# Nanobody substitutions at the surface of a flavin reductase family protein

Target, a flavin reductase family protein from Gemmatimonadota: MAVAPAVFRHVLGHLAGGVTVVTTRDDAGRHHGLTATAVCSVSLDPPLVLASLEREANTHGIIERSGVFALNFLADTEREVAVRFATTPDDKFQDLAVTTAHTGSPLLQGAVAWCDCVVVKSVEAGDHTVFIGRVEAAEVRRPEEPRPLVHYAGRWATLCD

Starting nanobody (VHH): QVQLVESGGGLVQAEGSLRLSCLVSGDTSSVSAMGWYRQAPGKQREFVARISKRGGIGYADSVRGRFTISKDNSKKTLYLQMGSLQPEDTAVYYCRLYNIDDYWGQGTQVTVSS

This is the structural model for those sequences.
């Protein structure tokens, strides 16, 4: 018997997750992004990370084609950014400054750190795809005492001393 | 064992054209994308163009509109059609296969005279 979806969501909500915006660009150069917590490091040598995205999300289909993505780690002061990229209104990038490094994936100027990645493997897993990315460039923008945005038990949170 | 061999480089006048080729041999079943990079003397290697397994294409802003990446899977060959060449395009051009274990070619020199 499979675990009921409500139980699954409830239990997994107790795995505290650092809030990330996964970004990419399409063939026309337009920027796309989605708020996610299903990210982690995979390997140091070679430098690999993963992001697990719902196959029905628009950003998922763009990454499948583009073969690139970036991880943008959000600070606790960026809850509004996280909400913006978690919903599906137009123009998620309105009034947000971005830069690029190697892949053309937008790097959010407000993020505390980022990884710029090329997809090197994709694994379809149920209703998600796990994208494994090779990190081409990375930076910590605000190294002094960064407080991350965290999602836990359906709530926004951060770290305390 | 994967090998990449670039060809098609040379000397060309400004506003001229060249077509680079990258012949791929060996097992490419796990390759997720293919691309071109370049390195001018005294500079870091920089991205030029990429084509993903699903056919998505990206270009560096400096070459968009002038260069075209393509591939021929039957010949196992990656191409870079370079048009409207300028002296700042002078570099060694490298082919890359994107995999968990990266693969690079030996490079082919492109020299654009003013």
């Amino acid at each position: 018997m499979a675990v009921a979806p409500a139980v699954f969501r409830h239990v997994l909500g107790h795995l505290a997750g650092g809030v990330t915006v996964v970004t990419t660009r399409d063939d026309a150069g337009r920027h796309h992004g989605l708020t996610a917590t299903a990210v982690c490091s995979v390997s140091l040598d070679p430098p690999l990370v993963l992001a697990s995205l719902e196959r029905e999300a628009n950003t998922h289909g763009i990454i499948e084609r583009s073969g690139v993505f970036a991880l943008n780690f959000l600070a606790d002061t960026e809850r509004e950014v996280a909400v913006r990229f978690a919903t599906t209104p137009d123009d998620k990038f309105q009034d947000l400054a971005v830069t690029t490094a190697h892949t053309g994936s937008p790097l959010l100027q407000g993020a505390v750190a980022w990884c710029d990645c090329v997809v090197v493997k994709s694994v379809e897993a149920g209703d998600h795809t796990v994208f494994i990315g090779r990190v081409e460039a990375a930076e910590v923008r605000r190294p002094e005492e960064p407080r991350p945005l965290v999602h836990y038990a359906g709530r926004w949170a951060t770290l305390c001393d | 064992q994967v090998q990449l061999v670039e060809s098609g480089g040379g000397l060309v006048q400004a506003e001229g054209s060249l077509r680079l080729s990258c012949l791929v041999s060996g097992d490419t079943s796990s390759v997720s994308a293919m691309g071109w990079y370049r390195q001018a003397p005294g500079k870091q290697r920089e991205f030029v163009a990429r084509i993903s397994k699903r056919g998505g294409i990206g270009y560096a802003d400096s070459v968009r509109g002038r260069f075209t990446i393509s591939k021929d899977n039957s010949k196992k060959t990656l191409y870079l059609q370079m048009g409207s060449l300028q002296p700042e395009d002078t570099a060694v051009y490298y082919c890359r296969l994107y995999n968990i274990d990266d693969y690079w070619g030996q490079g082919t020199q492109v020299t654009v005279s003013s």

The site centred on a target strand carrying Val118, Val119, Val120 and Lys121, with Arg134 and Glu136 on a neighbouring strand. It also took in the helical residues Glu64, Arg65 and Ser66, and a region around Arg25, Asp27 and His102. The binder's CDR1 and CDR3 lay against the strands, while CDR2 reached from Val118 to the helix. Residues are numbered sequentially along each chain, not by an antibody scheme.

All structures and binding outcomes were computational predictions, and none was measured. Each candidate was built from and compared with the parent, the best design at that point.

## Loop contacts with the valine strand

The first candidate combined R50K and I57N in CDR2. Binder Arg50 had packed against target Val118, and the backbone of Ile57 had hydrogen-bonded to target Asp27. The pair was predicted to impair binding severely, and the starting design remained the parent. No reliable pose emerged. Lysine keeps the charge of arginine but lacks its flat guanidinium group, which may have mattered, although the two substitutions could not be separated.

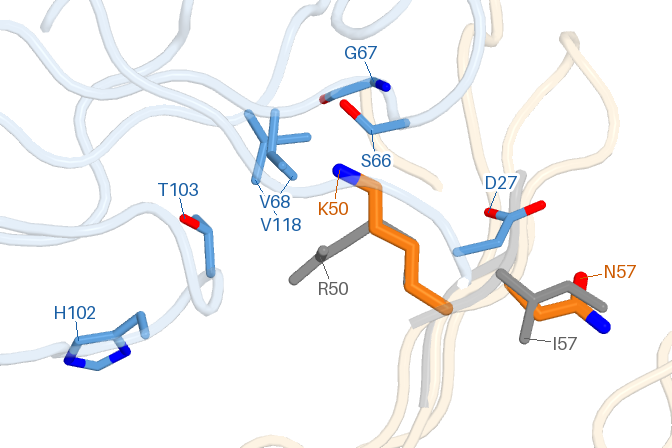
R50K and I57N, laid onto the parent's pose near target Asp27 and Val118, with old side chains in gray, new ones in orange and target residues in blue. In every panel, a dashed line is a polar contact in that particular model; the text follows the consensus of the predictions, so the two can differ.

N99A shortened a CDR3 residue that had only grazed target Val120 and Arg134. Predicted binding was essentially unchanged, and the substitution was not kept. Alanine still brushed Val120, while binder Arg50 lost its packing against Val118. The asparagine amide seemed to contribute little.

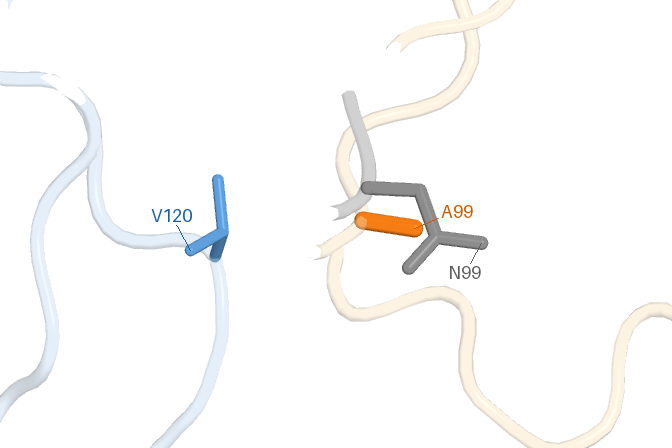
N99A beside target Val120.

In CDR1, S32V replaced a serine that had packed against target Val120 and hydrogen-bonded to the backbone of Val119. A large predicted loss followed, and the candidate was set aside. Valine still touched Val120 but made no hydrogen bond. Binder Arg54 gained a salt bridge to target Glu124, but Arg50 lost contact with Val118, and Gly56 its bond to target Arg65. The branched side chain may have been too bulky here, shifting the binder enough to disturb CDR2.

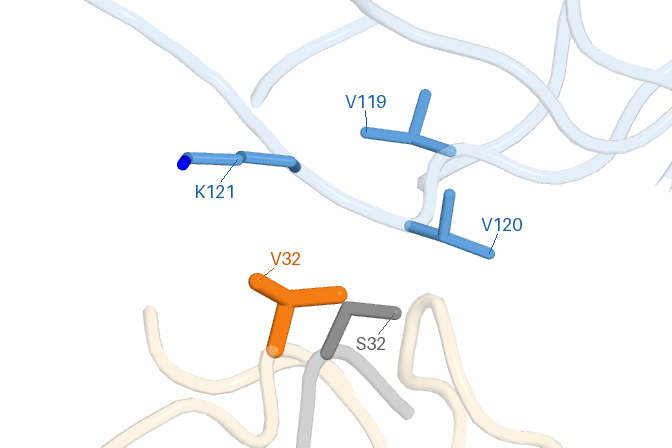
S32V with target Val119, Val120 and Lys121.

## CDR2, from Val118 to the helix

R50D put a short acid in place of the binder arginine that rested on target Val118. It was predicted to impair binding heavily and was not retained. The complex could not be modelled with confidence. Aspartate probably lacked the reach to cover the valine, and the nearby positive charge of target Arg25 did not rescue it.

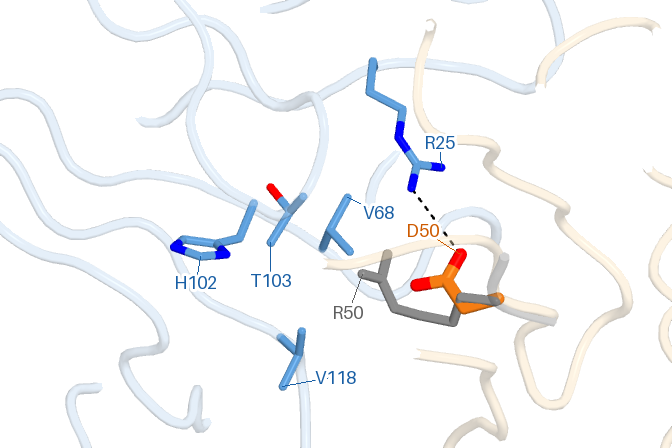
R50D among target Arg25, Val68, His102 and Val118.

The next candidate paired R50G with I100L. Besides the Arg50 contact with target Val118, this involved binder Ile100, which had packed against target Val120 and bonded through its backbone to Arg134. The predicted loss was large, and the parent stood. There was no dependable pose to inspect. Removing the side chain at position 50 was a plausible cause, given the result for R50D, but this candidate could not show what leucine contributed.

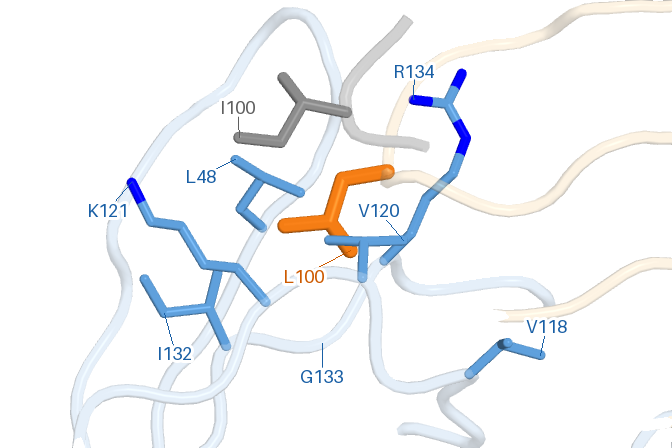
I100L, laid onto the parent's pose near target Leu48, Val120, Lys121 and Arg134.

S30N and S52I were introduced together. Binder Ser30 had lain at the fringe of target Val120, whereas Ser52 had hydrogen-bonded to the backbone of target Arg65. Binding was predicted to be much weaker, and neither was carried forward. No convincing arrangement of the complex was found. Isoleucine may have crowded the helix backbone, though an effect of Asn30 could not be excluded.

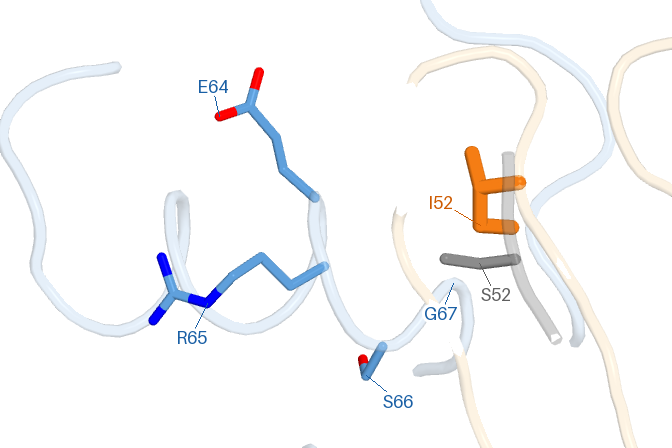
S52I next to target Glu64, Arg65, Ser66 and Gly67.

R54E reversed the charge of a binder residue that had packed against target Glu64, formed a salt bridge with it and bonded through its backbone to Arg65. The candidate was dropped after a large predicted loss. Its pose was uncertain, but the likely explanation was that attraction to Glu64 had become repulsion.

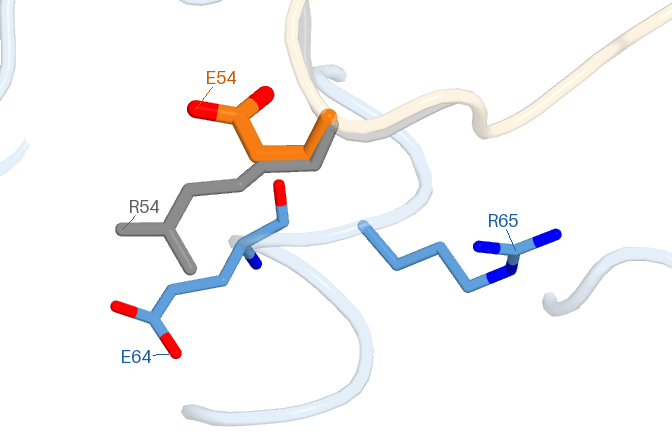
R54E, laid onto the parent's pose beside target Glu64 and Arg65.

## CDR3 and the hydrophobic face of the strands

I100D placed a carboxylate where the binder's isoleucine had packed against target Val120, with its backbone bonded to Arg134. This was predicted to impair binding greatly, leaving the parent unchanged. No trustworthy pose was obtained. A charged group is costly to strip of water, and this largely nonpolar patch probably offered too little in return.

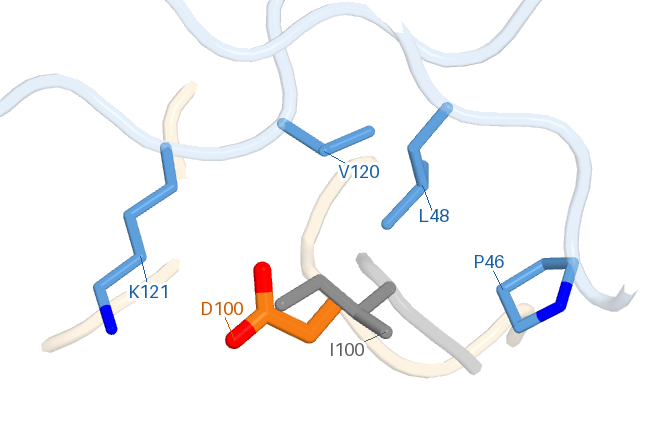
I100D near target Pro46, Leu48, Val120 and Lys121.

N99A and I100L were then combined, altering both the binder's glancing contact at Asn99 and the Ile100 contacts with target Val120 and Arg134. The result was a predicted gain, and this candidate became the parent. Leu100 packed against target Lys121 instead of making those contacts, and Ala99 barely reached Val120. The hydrogen bond from binder Ser32 moved from the backbone of target Val119 to that of Val120.

Since N99A alone had been neutral, leucine was the likelier source of the gain, although it was never tested alone. Branching farther from the backbone than isoleucine, it may have fitted better along the aliphatic stem of Lys121. This result also pointed to R50G as the problem in the earlier pairing.

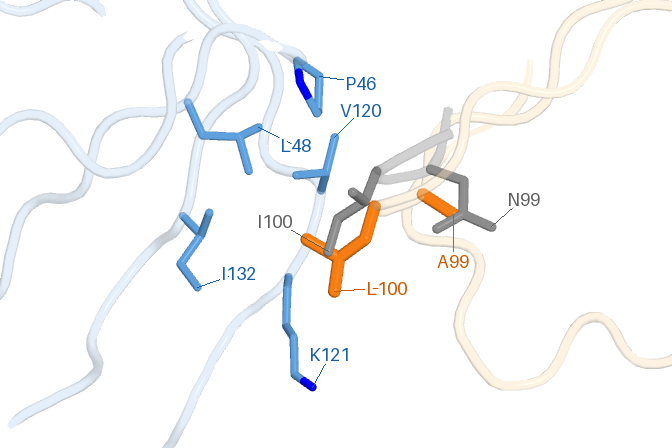
I100L and N99A with target Leu48, Val120, Lys121 and Ile132.

Y98R exchanged the binder tyrosine packed against target Val118 for arginine. Predicted binding fell sharply, so tyrosine stayed. The model gave no settled pose. Losing the aromatic face on the valine, while adding positive charge near target Arg134, could account for the loss.

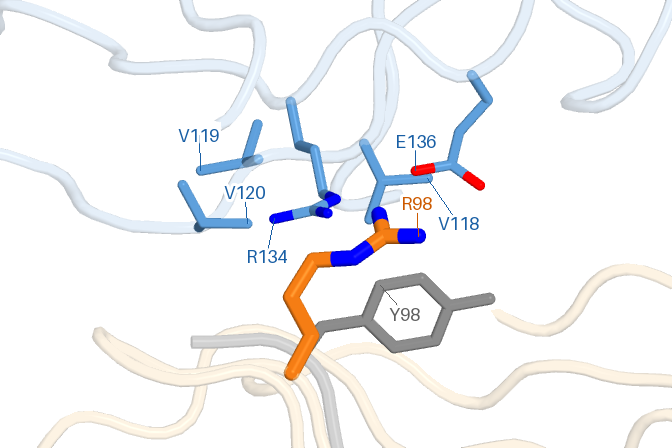
Y98R, laid onto the parent's pose near target Val118, Arg134 and Glu136.

R50H tried an imidazole ring in place of the binder arginine on target Val118. It was predicted to impair binding markedly and was discarded. His50 hydrogen-bonded to the backbone of target Ser66 and no longer packed against Val118, while binder Ser32 regained its bond to Val119. These bonds apparently did not compensate. Every replacement tried at position 50 was shorter than arginine, suggesting a need for its reach or its guanidinium group.

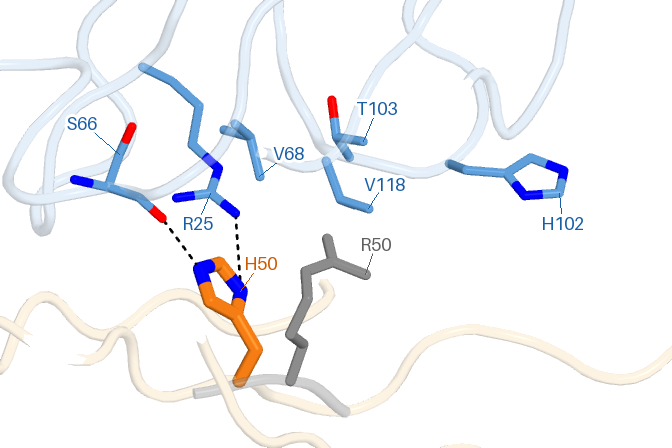
R50H among target Arg25, Ser66, Val68 and Val118.

## CDR1 and the polar flanks of the site

A33S added a hydroxyl to a CDR1 residue with no consistent target contact. It was predicted to improve binding and was carried into the new parent. Ser33 made no steady contact either, so the interface did not explain the gain. An effect on loop conformation was possible.

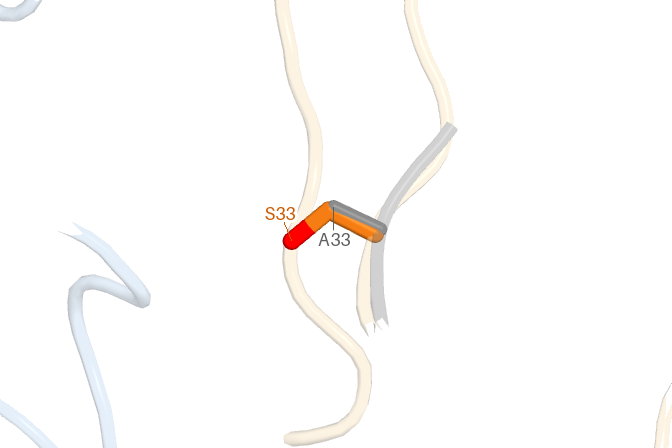
A33S, with no target residue close enough to be drawn.

S32A was combined with R96H. Binder Ser32 had packed against target Val120 and bonded to its backbone. Binder Arg96 had formed a salt bridge with target Glu136 but sat close to the like charge of Arg134. Together they gave a predicted gain, and both passed into the parent. Ala32 packed against target Val119 and Val120, and His96 hydrogen-bonded to Arg134. Binder Tyr98 gained packing against Arg134, as did Arg54 against target Arg65.

Relief of charge repulsion may have outweighed the lost salt bridge, but neither substitution was isolated. That alanine was accommodated at position 32 suggested that valine's earlier loss reflected bulk more than the missing hydroxyl.

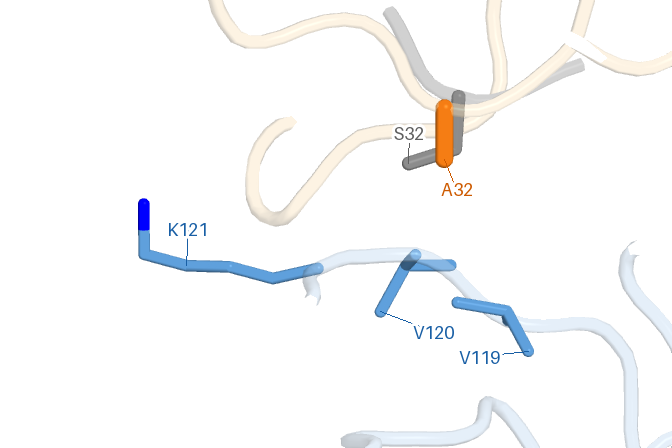
S32A against target Val119, Val120 and Lys121.

S52A and H96Y changed the binder residues that hydrogen-bonded to the backbone of target Arg65 and to Arg134, respectively. No appreciable change in binding was predicted, and the parent was kept. Ala52 only skimmed target Arg65, Ser66 and Gly67, and binder Arg54 lost its packing against Arg65. Tyr96 kept a hydrogen bond to Arg134 and also packed against it. Either both substitutions were tolerated or their effects cancelled.

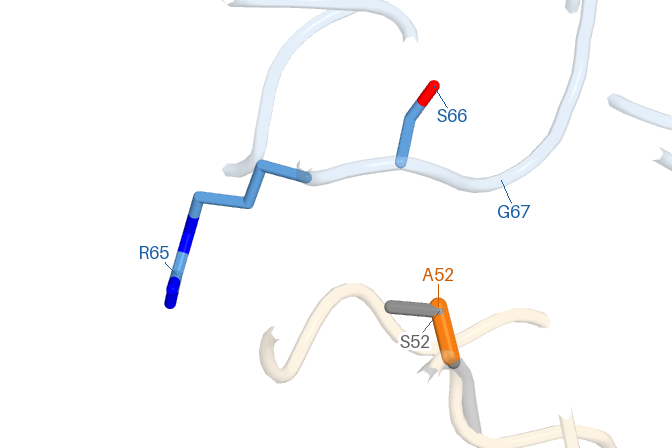
S52A beside target Arg65, Ser66 and Gly67.

G56D was paired with A99V. Binder Gly56 had made a backbone-to-backbone hydrogen bond with target Arg65, and Ala99 had lightly touched target Val120. The outcome was a large predicted loss, and neither was adopted. No credible pose resulted. Aspartate may have crowded the helix or disfavoured a turn that glycine allowed, though branching at position 99 could also have contributed.

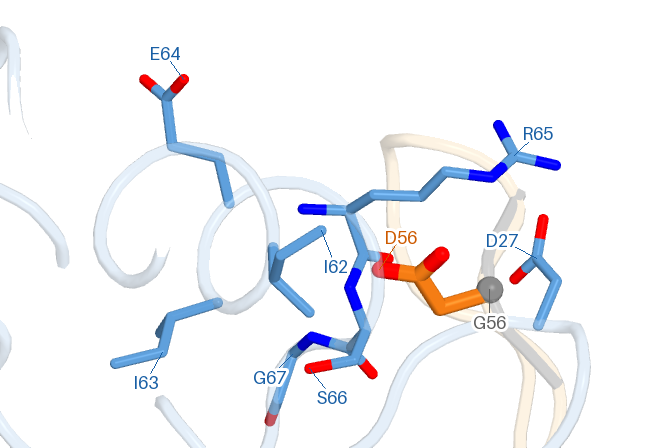
G56D, laid onto the parent's pose near target Asp27, Glu64, Arg65 and Ser66.

## The resulting interface

The best design carried S32A, A33S, R96H, N99A and I100L. Its interface was modelled with confidence, and it was predicted to bind far better than the starting nanobody.

Final sequence: QVQLVESGGGLVQAEGSLRLSCLVSGDTSSVASMGWYRQAPGKQREFVARISKRGGIGYADSVRGRFTISKDNSKKTLYLQMGSLQPEDTAVYYCHLYALDDYWGQGTQVTVSS

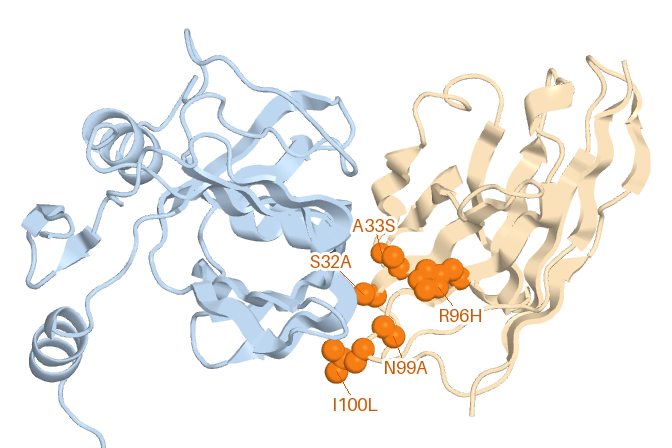
The whole final complex, with the target in pale blue, the binder in pale orange and side chains that differ from the start as orange spheres.

On the target's strands, the predictions favoured binder Arg50 and aromatic Tyr98 over Val118, a small residue at position 32 against Val119 and Val120, and nonpolar Leu100 along Lys121. Target Arg134 was best met by an uncharged hydrogen-bonding ring at binder position 96, alongside the salt bridge from Asp102, which was never varied. At the helix, the predictions favoured positive Arg54 opposite target Glu64, with a small residue at position 52 and glycine at 56 beside the backbone of Arg65. Serine was preferred at binder position 33, for reasons the contacts did not reveal.

The predictions argued against replacing binder Arg50, placing acids at 54 or 100, putting arginine at 98 and adding a branched side chain at 32. Larger residues at 52, 56 and 99 were also suspect, though these were tested only in pairs.